The starting design is a 67-residue minibinder against the DsrE/DsrF/TusD sulfur relay family protein from Teredinibacter turnerae.

Target sequence: MRFLVSINAAPESATAQTSLEFTERLLQANHTITLLFFYADGVRNADSGSAISARWAALISQYSLTALCCSNSAAEHALTSAGSLTAGFEIGGIAQLTTTAAVDAERCVTFGTRTGHAAL

Starting binder sequence: NKSDFINKPDEDGIILETPDGKQLLLVIDDNGDPRAFLLSEDDPDDVSDITDPKDLEFAQEIIDILN

Backbone model:
Amino acid sequence: MRFLVSINAAPESATAQTSLEFTERLLQANHTITLLFFYADGVRNADSGSAISARWAALISQYSLTALCCSNSAAEHALTSAGSLTAGFEIGGIAQLTTTAAVDAERCVTFGTRTGHAAL
Amino acid sequence: NKSDFINKPDEDGIILETPDGKQLLLVIDDNGDPRAFLLSEDDPDDVSDITDPKDLEFAQEIIDILN
């Protein structure tokens, strides 16, 4: 099946760790991911200083995933400078989310808080 | 009692968006057991039982992947 996976959970959270494991299991079960989308506190998972970012980078590279960080959230977390984002993550807007992922996805799953989801 | 798991709308969980525009909340309780609820569009603290078989199937699909 085709999945949109979005993450607003901070990298220190159990929910962010679960999102990585879930994504790995989807890909191992031969599902496809139309987009990995990181927003609100979730953009910190892409921070080059975060330990989880290397695990995400490995999945993104292995499966040729499209991984986007919300541009406003990246700016709010000071992740727009060169080298701030781990290799494989890109900065993109909400419009790119709606045209690429929501149209093609059969399942939409968000990891994090309802408050972070509403801020999208 | 579902109220023990769902009166915390700012806690982390898994939000499922259905094709017909509903939102389901999936959480893991203290025993490690998954719980799934239908979210209200108007009140973030108000959740209800899932009654649509397609929504129950969706929640179960995600639970199975997590196990």
């Amino acid at each position: 099946m085709r999945f949109l996976v979005s993450i607003n959970a901070a990298p220190e959270s159990a929910t962010a760790q679960t999102s990585l494991e879930f994504t790995e299991r989807l890909l191992q079960a031969n599902h496809t991911i139309t987009l990995l989308f990181f927003y609100a506190d979730g953009v910190r998972n892409a921070d080059s200083g975060s330990a989880i970012s290397a695990r995400w980078a490995a999945l993104i590279s292995q499966y040729s995933l499209t991984a986007l960080c919300c541009s406003n959230s990246a700016a709010e977390h000071a992740l727009t400078s060169a080298g701030s984002l781990t290799a494989g993550f890109e900065i993109g807007g909400i419009a790119q989310l709606t045209t690429t992922a929501a149209v093609d996805a059969e399942r939409c799953v968000t990891f994090g808080t309802r408050t972070g989801h509403a801020a999208l | 009692n579902k109220s023990d798991f769902i009166n915390k709308p700012d806690e982390d969980g898994i939000i499922l968006e259905t094709p017909d525009g509903k939102q389901l909340l999936l959480v893991i309780d203290d025993n490690g057991d998954p719980r799934a609820f239908l979210l209200s569009e108007d009140d973030p603290d108000d959740v209800s039982d899932i009654t649509d078989p397609k929504d129950l199937e969706f929640a179960q699909e995600i639970i199975d992947i997590l196990n």

The binder's first strand pairs with a target strand, with Gly13, Ile15 and Glu17 forming backbone hydrogen bonds to target Gly112, Thr110 and Cys108. Alongside it, the binder's helix rests Phe58 on target Arg107 and Val109, and Ile62, Ile65 and Leu66 on target Phe22. Binder Ile15, Leu39 and Pro44 contact target Arg114.

All structures and effects described here are computational predictions, evaluated at the interface rather than measured. Each step modifies the parent, meaning the best design so far.

## Step 1: p.Phe5Tyr

Binder Phe5 lies in a loop and has no persistent target contact. With p.Phe5Tyr, predicted affinity increases, and this design becomes the parent. Tyr5 makes no steady contact either, but binder Asn7 now hydrogen-bonds to target Arg114 and binder Pro9 packs against it. The benefit is probably indirect, through the positioning of this loop.

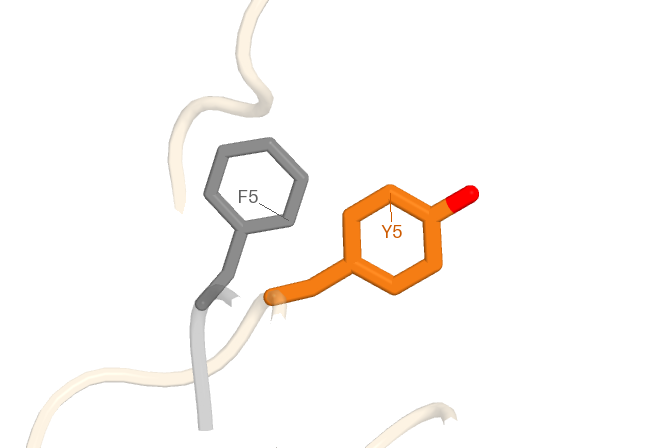
The p.Phe5Tyr site, with no target residue near enough to draw; close-ups show old side chains in gray, new ones in orange and target residues in blue. The close-ups each come from a single predicted structure, whose polar contacts are dashed; the discussion ignores those that don't recur across predictions.

## Step 2: p.Asp12Glu + p.Phe58Leu

In the parent, loop residue Asp12 hydrogen-bonds to target Thr15 and packs on Thr15 and Gly112, while Phe58 covers target Arg107 and Val109. The double variant is expected to be a weaker binder. Glu12 keeps the aspartate's contacts and also bonds to target Ser13, but the smaller Leu58 misses Val109. Binder Asn7 and Pro9 lose hydrogen bonds to target Arg114. Reduced packing may contribute, although neither substitution is isolated.

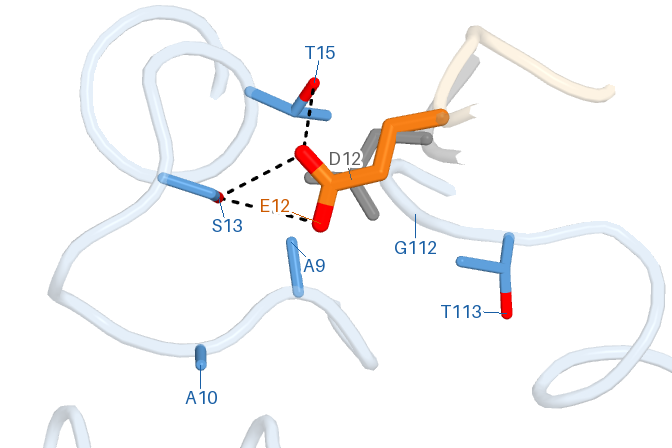
p.Asp12Glu near target Ser13, Thr15 and Gly112.

## Step 3: p.Phe58His + p.Ile65Thr

Both substitutions fall in the binder's helix, where Phe58 packs on target Arg107 and Val109, and Ile65 on target Phe22 and Leu26. The combination is predicted to be severely damaging. No reliable binding arrangement emerges, so new contacts cannot be assigned. Making both hydrophobic positions more polar plausibly undermines the helix's anchoring.

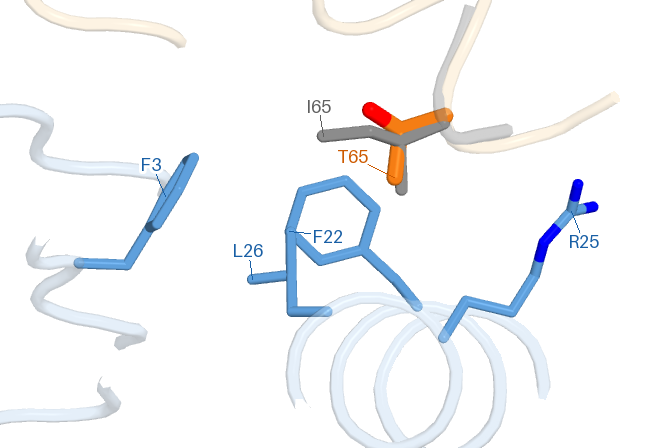
p.Ile65Thr with target Phe3, Phe22, Arg25 and Leu26.

## Step 4: p.Asp12Pro

Proline replaces the binder aspartate that contacts target Thr15 and Gly112. Predicted affinity decreases. Pro12 still packs on Thr15 but loses the hydrogen bond and the Gly112 contact, and binder Ile62 leaves target Val109. Proline's constrained backbone may fit poorly just before the pairing strand.

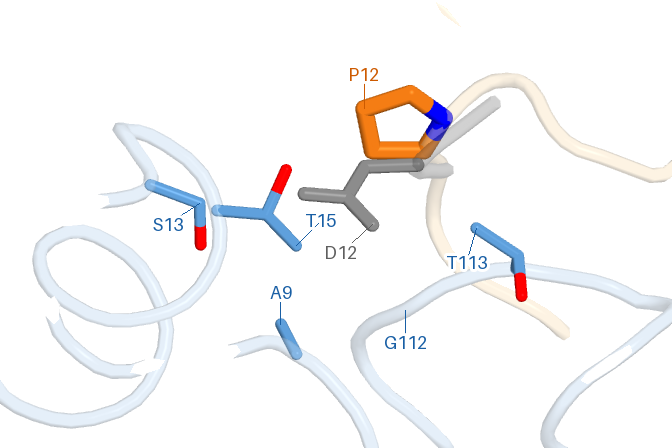
p.Asp12Pro beside target Thr15 and Gly112.

## Step 5: p.Leu16Tyr

Leu16, in the binder's first strand, packs on target Val109. Tyrosine here is expected to give a much weaker binder. Tyr16 touches Val109 and adds packing and a hydrogen bond with target Arg107, but binder Phe58 loses both residues and binder Ile62 loses Val109. The larger ring seems to crowd the helix away from the surface it shares with the strand.

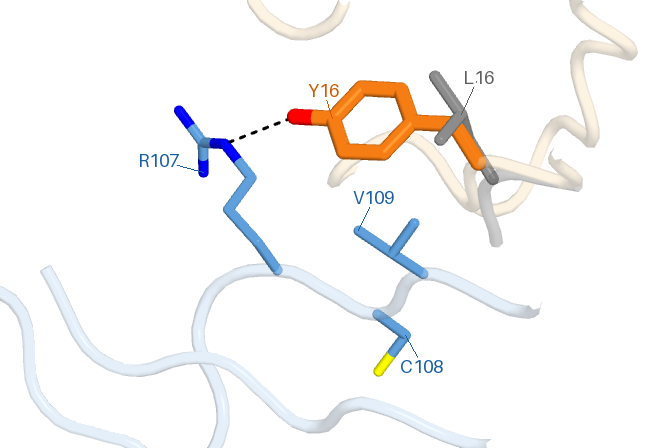
p.Leu16Tyr against target Arg107, Cys108 and Val109.

## Step 6: p.Phe58Tyr

This substitution adds a hydroxyl to the binder ring that sits on target Arg107 and Val109. Predicted affinity decreases sharply. Tyr58 retains only Arg107, and the binder's Asn7 and Pro9 lose hydrogen bonds to target Arg114 and Thr115, respectively. Accommodating a polar tip may shift the ring off the nonpolar valine.

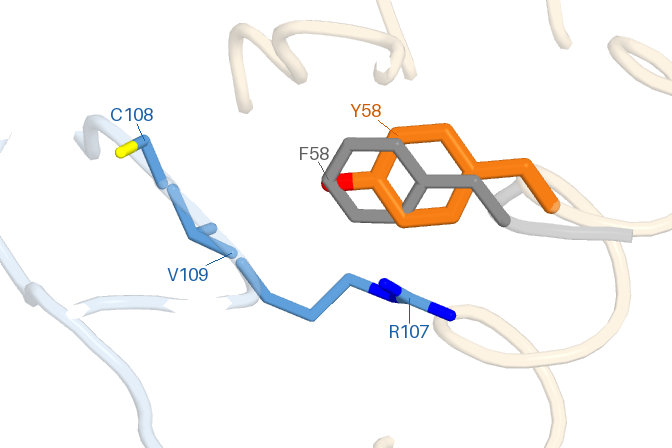
p.Phe58Tyr next to target Arg107 and Val109.

## Step 7: p.Pro9Tyr + p.Ile65Trp

Binder Pro9 makes backbone hydrogen bonds with target Arg114 and Thr115 and packs on Arg114. Ile65 packs on target Phe22 and Leu26, and its backbone bonds to target Arg25. Together, the replacements are predicted to be highly damaging. Trp65 extends its packing to target Phe3 and His31 but loses the Arg25 bond. Tyr9 has no lasting contact, and binder Asn7 and Leu25 release Arg114. The wider packing apparently cannot offset these losses.

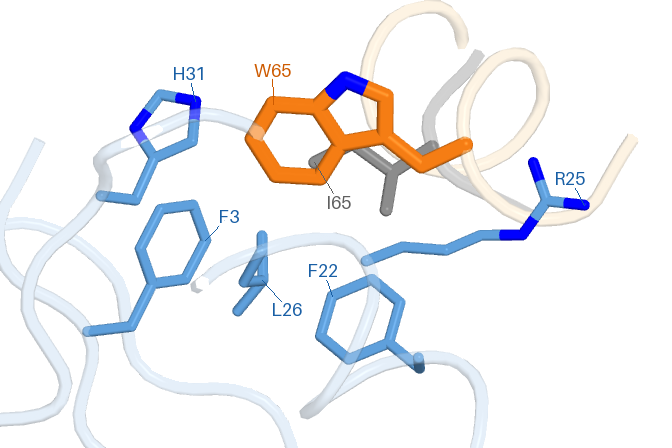
p.Ile65Trp among target Phe3, Phe22, Leu26 and His31.

## Step 8: p.Phe58Arg

Arginine takes the place of the binder phenylalanine covering target Arg107 and Val109. The result is expected to be a far weaker binder. Arg58 packs on neither residue and brings a positive charge close to Arg107, while binder Asn7 and Pro9 lose contacts with target Arg114. Charge repulsion likely compounds the loss of hydrophobic packing.

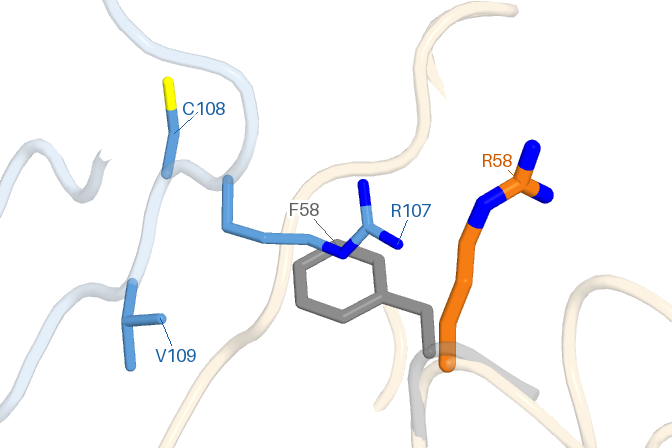
p.Phe58Arg near target Arg107 and Val109.

## Step 9: p.Gly13Ser

Gly13 begins the binder's first strand and pairs with the backbone of target Gly112. Serine is predicted to be damaging. Ser13 preserves the pairing and adds a side-chain hydrogen bond to the Gly112 backbone, yet binder Asn7 and Pro9 lose contacts with target Arg114. Even a small side chain may disturb the loop's fit here.

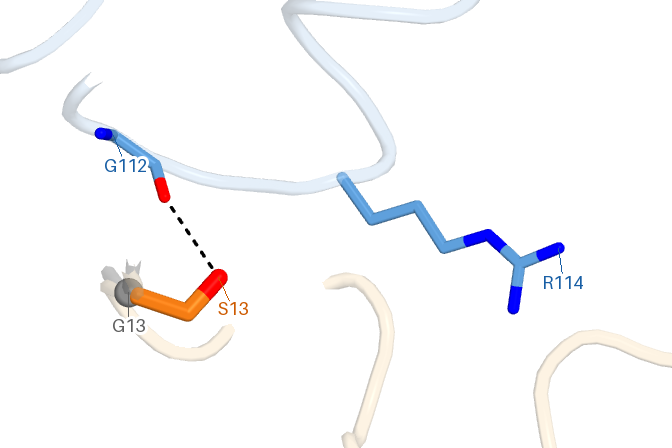
p.Gly13Ser with target Gly112 and Arg114.

## Step 10: p.Glu11Asp + p.Asp12Asn

Binder Glu11 only grazes target Gly112, Thr113 and Arg114, whereas Asp12 bonds to target Thr15 and packs on it and Gly112. Changing both causes a large decrease in predicted affinity. Asp11 has no consistent contact, Asn12 merely brushes Thr15, and the hydrogen bonds from binder Asn7 and Pro9 to Arg114 disappear. The loop appears to be displaced, though the responsible substitution is unclear.

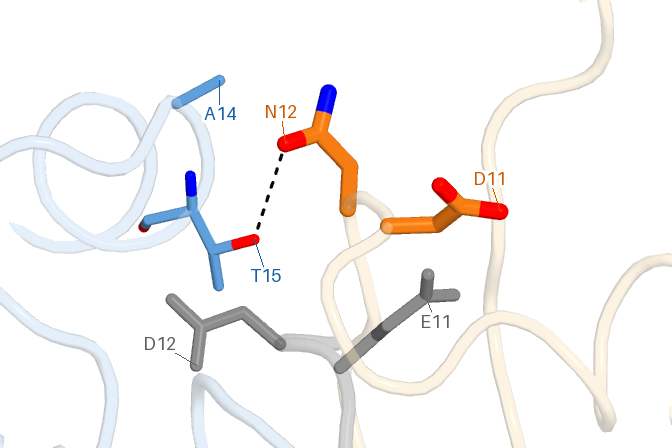
p.Glu11Asp + p.Asp12Asn near target Ala14 and Thr15, with the old binder overlaid on the new pose.

## Step 11: p.Gly13Tyr + p.Glu61Leu

The parent's Gly13 pairs with target Gly112, and its helix residue Glu61 forms a salt bridge with target Arg107. This variant is expected to be a much weaker binder. Tyr13 packs along target Gly112 to Arg114 and bonds to the Arg114 backbone, but the strand pairing at Gly112 is lost, as are Arg114 contacts from binder Asn7 and Pro9. Leu61 trades the salt bridge for packing on target Met1. Either change could account for the decline.

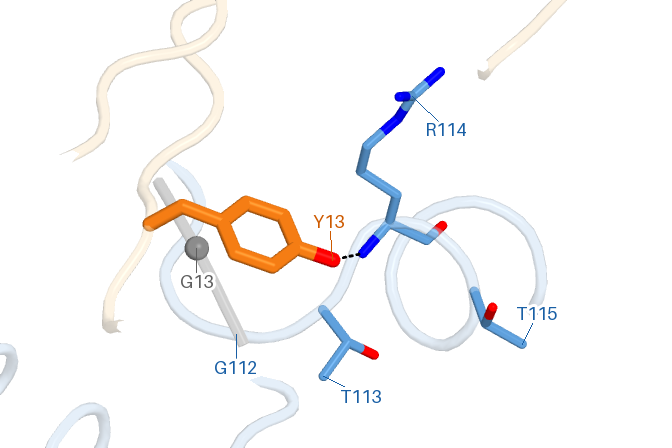
p.Gly13Tyr alongside target Gly112, Thr113 and Arg114.

## Step 12: p.Ile15Trp + p.Ile65Asn

Binder Ile15 pairs with target Thr110 and packs on it, Arg114 and His117. Ile65 contacts target Phe22, Leu26 and Arg25. Predicted affinity decreases steeply when both are replaced. Trp15 keeps its predecessor's contacts and also reaches target Gly112 and Thr113, but binder Asn7 and Leu25 lose interactions with Arg114. Asn65 stays on Phe22 and Leu26, while it and binder Leu66 lose their bonds to Arg25. Crowding near the arginine at 114 and an amide on a hydrophobic patch are both plausible costs.

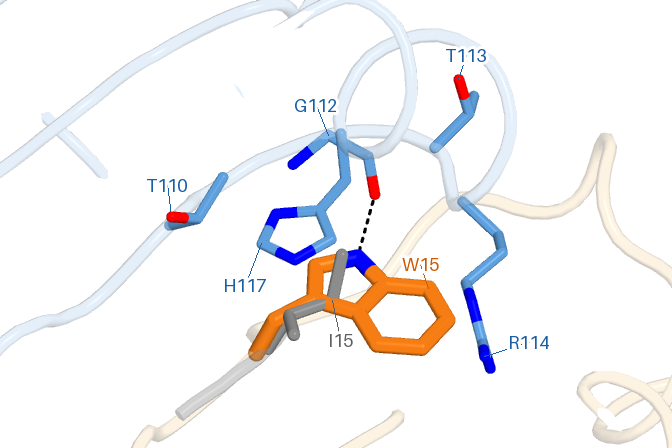
p.Ile15Trp near target Thr110, Arg114 and His117.

## Step 13: p.Asp12Asn + p.Pro19Lys

Asp12 engages target Thr15 and Gly112, while Pro19, in the loop after the binder's first strand, has no stable target contact. The pair is predicted to be advantageous and is carried forward in the new parent. Asn12 keeps the packing without the Thr15 hydrogen bond, and Lys19 bonds to the backbone of target Val103 and Ala105. Lysine's long, amine-tipped side chain suits backbone carbonyls and may anchor this end of the strand, but its contribution is not isolated.

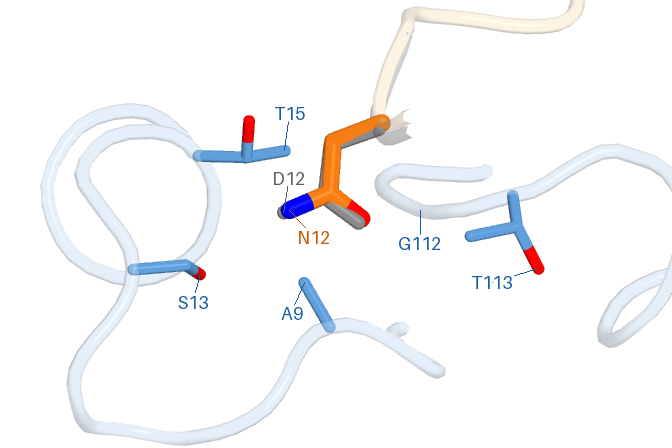
p.Asp12Asn beside target Thr15 and Gly112.

## Step 14: p.Glu11Ala

Binder Glu11 makes only glancing contact with target Gly112, Thr113 and Arg114. With alanine, predicted affinity decreases. Ala11 just brushes Gly112, and binder Asn7 and Pro9 lose hydrogen bonds to Arg114, although binder Lys19 gains packing on target Glu106. Glutamate's reach and negative charge may help hold the loop near the arginine.

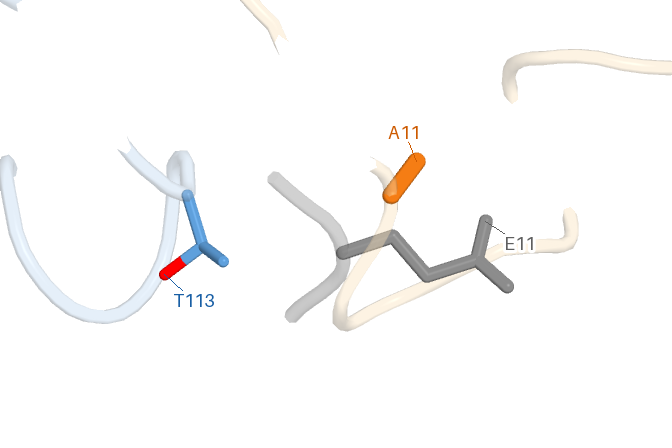
p.Glu11Ala near target Thr113.

## Step 15: p.Asn12Pro + p.Pro44Glu

Binder Asn12 packs on target Thr15 and Gly112, and the backbone of loop residue Pro44 bonds to target Arg114. Replacing both is predicted to be strongly damaging. Pro12 again misses Gly112, and Glu44 only skims target Arg114 and Thr115. Binder Pro9 and Leu25 also lose interactions with Arg114, and binder Ile15 leaves target His117. Proline at 12 probably contributes, given step 4.

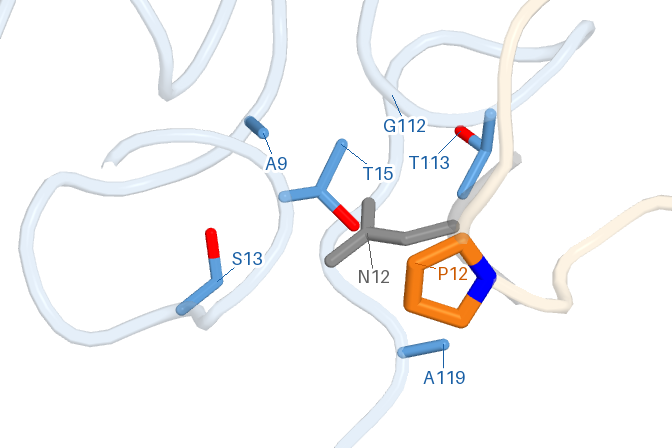
p.Asn12Pro near target Thr15 and Gly112.

## Step 16: p.Glu17Arg + p.Leu39His

Binder Glu17 pairs with the backbone of target Cys108, and Leu39, in the third strand, packs on target Arg114. A weaker binder is expected from this combination. Arg17 maintains the pairing and reaches target Leu120, but His39 makes only marginal contact with Arg114, and binder Asn7 and Pro9 lose interactions there too. Poorer enclosure of Arg114 may outweigh the added contact.

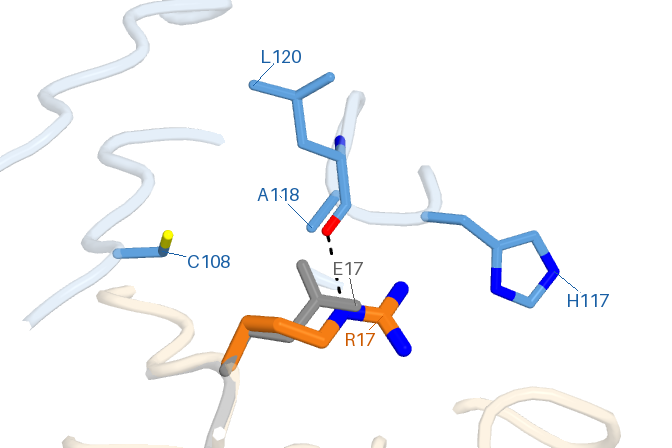
p.Glu17Arg with target Cys108, His117 and Leu120.

## Step 17: p.Pro44Glu

Binder Pro44, whose backbone bonds to target Arg114, is now replaced alone. Predicted affinity decreases, though less than in step 15. Glu44 keeps that bond and packs on Arg114 without forming a salt bridge, while binder Asn7 and Pro9 lose their bonds to it. Proline's rigidity may help organize this site more than an opposite charge does.

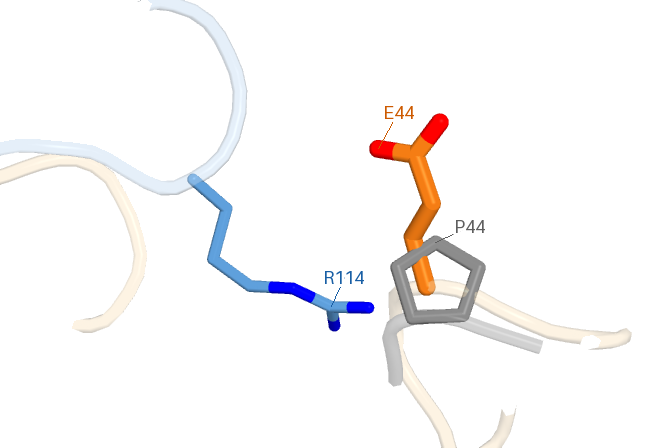
p.Pro44Glu beside target Arg114.

## Step 18: p.Ile6Leu + p.Phe58Tyr

Loop residue Ile6 lightly touches target Arg114, and binder Phe58 packs on target Arg107 and Val109. The two substitutions are predicted to be damaging. Leu6 has no steady contact, and binder Asn7 releases Arg114. Tyr58 bonds to the backbone of target Cys108 but again leaves Val109, which may be the recurring cost at this position. The decline is milder than in step 6, but the parent differs, so Leu6 cannot be credited.

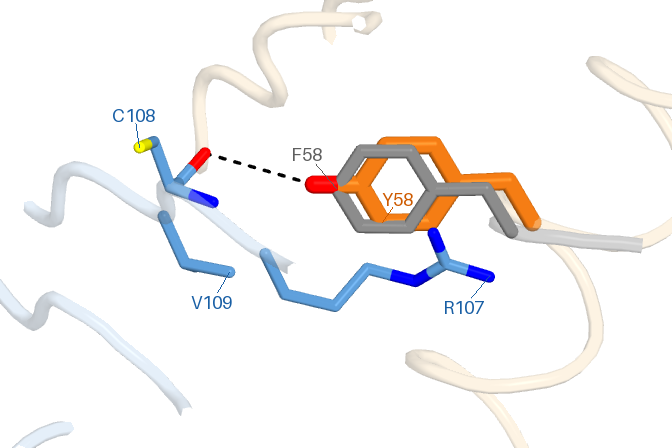
p.Phe58Tyr with target Arg107, Cys108 and Val109.

## Step 19: p.Gly13Leu + p.Leu16Ile

Within the binder's first strand, Gly13 pairs with target Gly112 and Leu16 packs on target Val109. The double variant is expected to be a far weaker binder. Leu13 retains the pairing, but Ile16 loses Val109 and only grazes target Cys108. Binder Asn7 and Pro9 again lose bonds to target Arg114. Bulk at 13 and altered branching at 16 may both impair the fit.

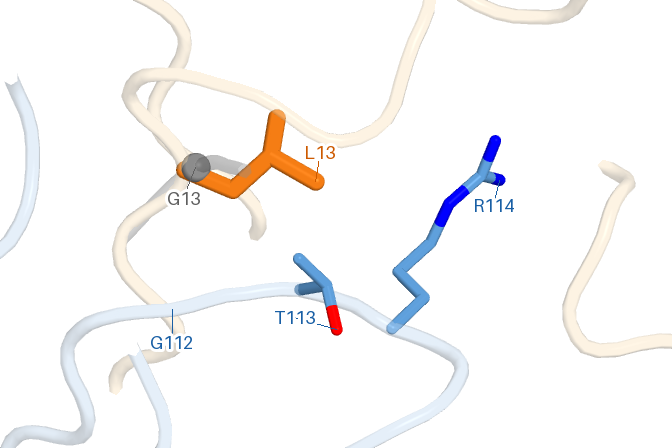
p.Gly13Leu near target Gly112, Thr113 and Arg114.

## The final design and the target's preferences

The best design comes from step 13. It carries p.Phe5Tyr + p.Asp12Asn + p.Pro19Lys, has a confidently modelled interface and is expected to be a stronger binder than the starting design.

Final binder sequence: NKSDYINKPDENGIILETKDGKQLLLVIDDNGDPRAFLLSEDDPDDVSDITDPKDLEFAQEIIDILN

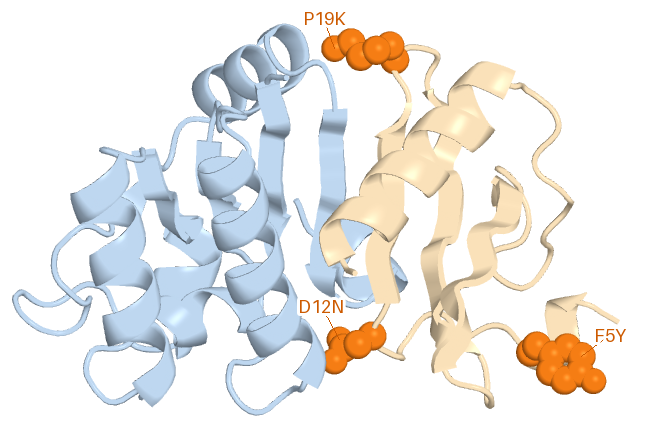
The whole final complex, with the target in pale blue, the binder in pale orange and side chains that differ from the start as orange spheres.

The predictions favor a binder strand that pairs with target Cys108, Thr110 and Gly112, with glycine at binder position 13, isoleucine at 15 and leucine at 16. They favor a hydrophobic helix face beside it, with Phe58 covering target Arg107 and Val109, and Ile62, Ile65 and Leu66 on the patch around target Phe22. Binder Glu61 supplies a complementary charge for Arg107.

Target Arg114 is best enclosed by binder Asn7, Pro9, Ile15, Leu25, Leu39 and Pro44, apparently with indirect help from Tyr5 and Glu11. Loss of the Asn7 and Pro9 interactions accompanies many decreases in predicted affinity, even when the substitution lies elsewhere. Asn12 and Lys19 are favored as a pair, with the lysine reaching the backbone of target Val103 and Ala105.

The predictions argue against proline at binder position 12, a side chain at 13, a bulky ring at 16, glutamate at 44, and polar or positively charged replacements at 58. Polar residues at 65 also fare badly, although only in combinations. Extra local contacts generally do not pay when they come at the expense of packing on target Val109 or the network around target Arg114.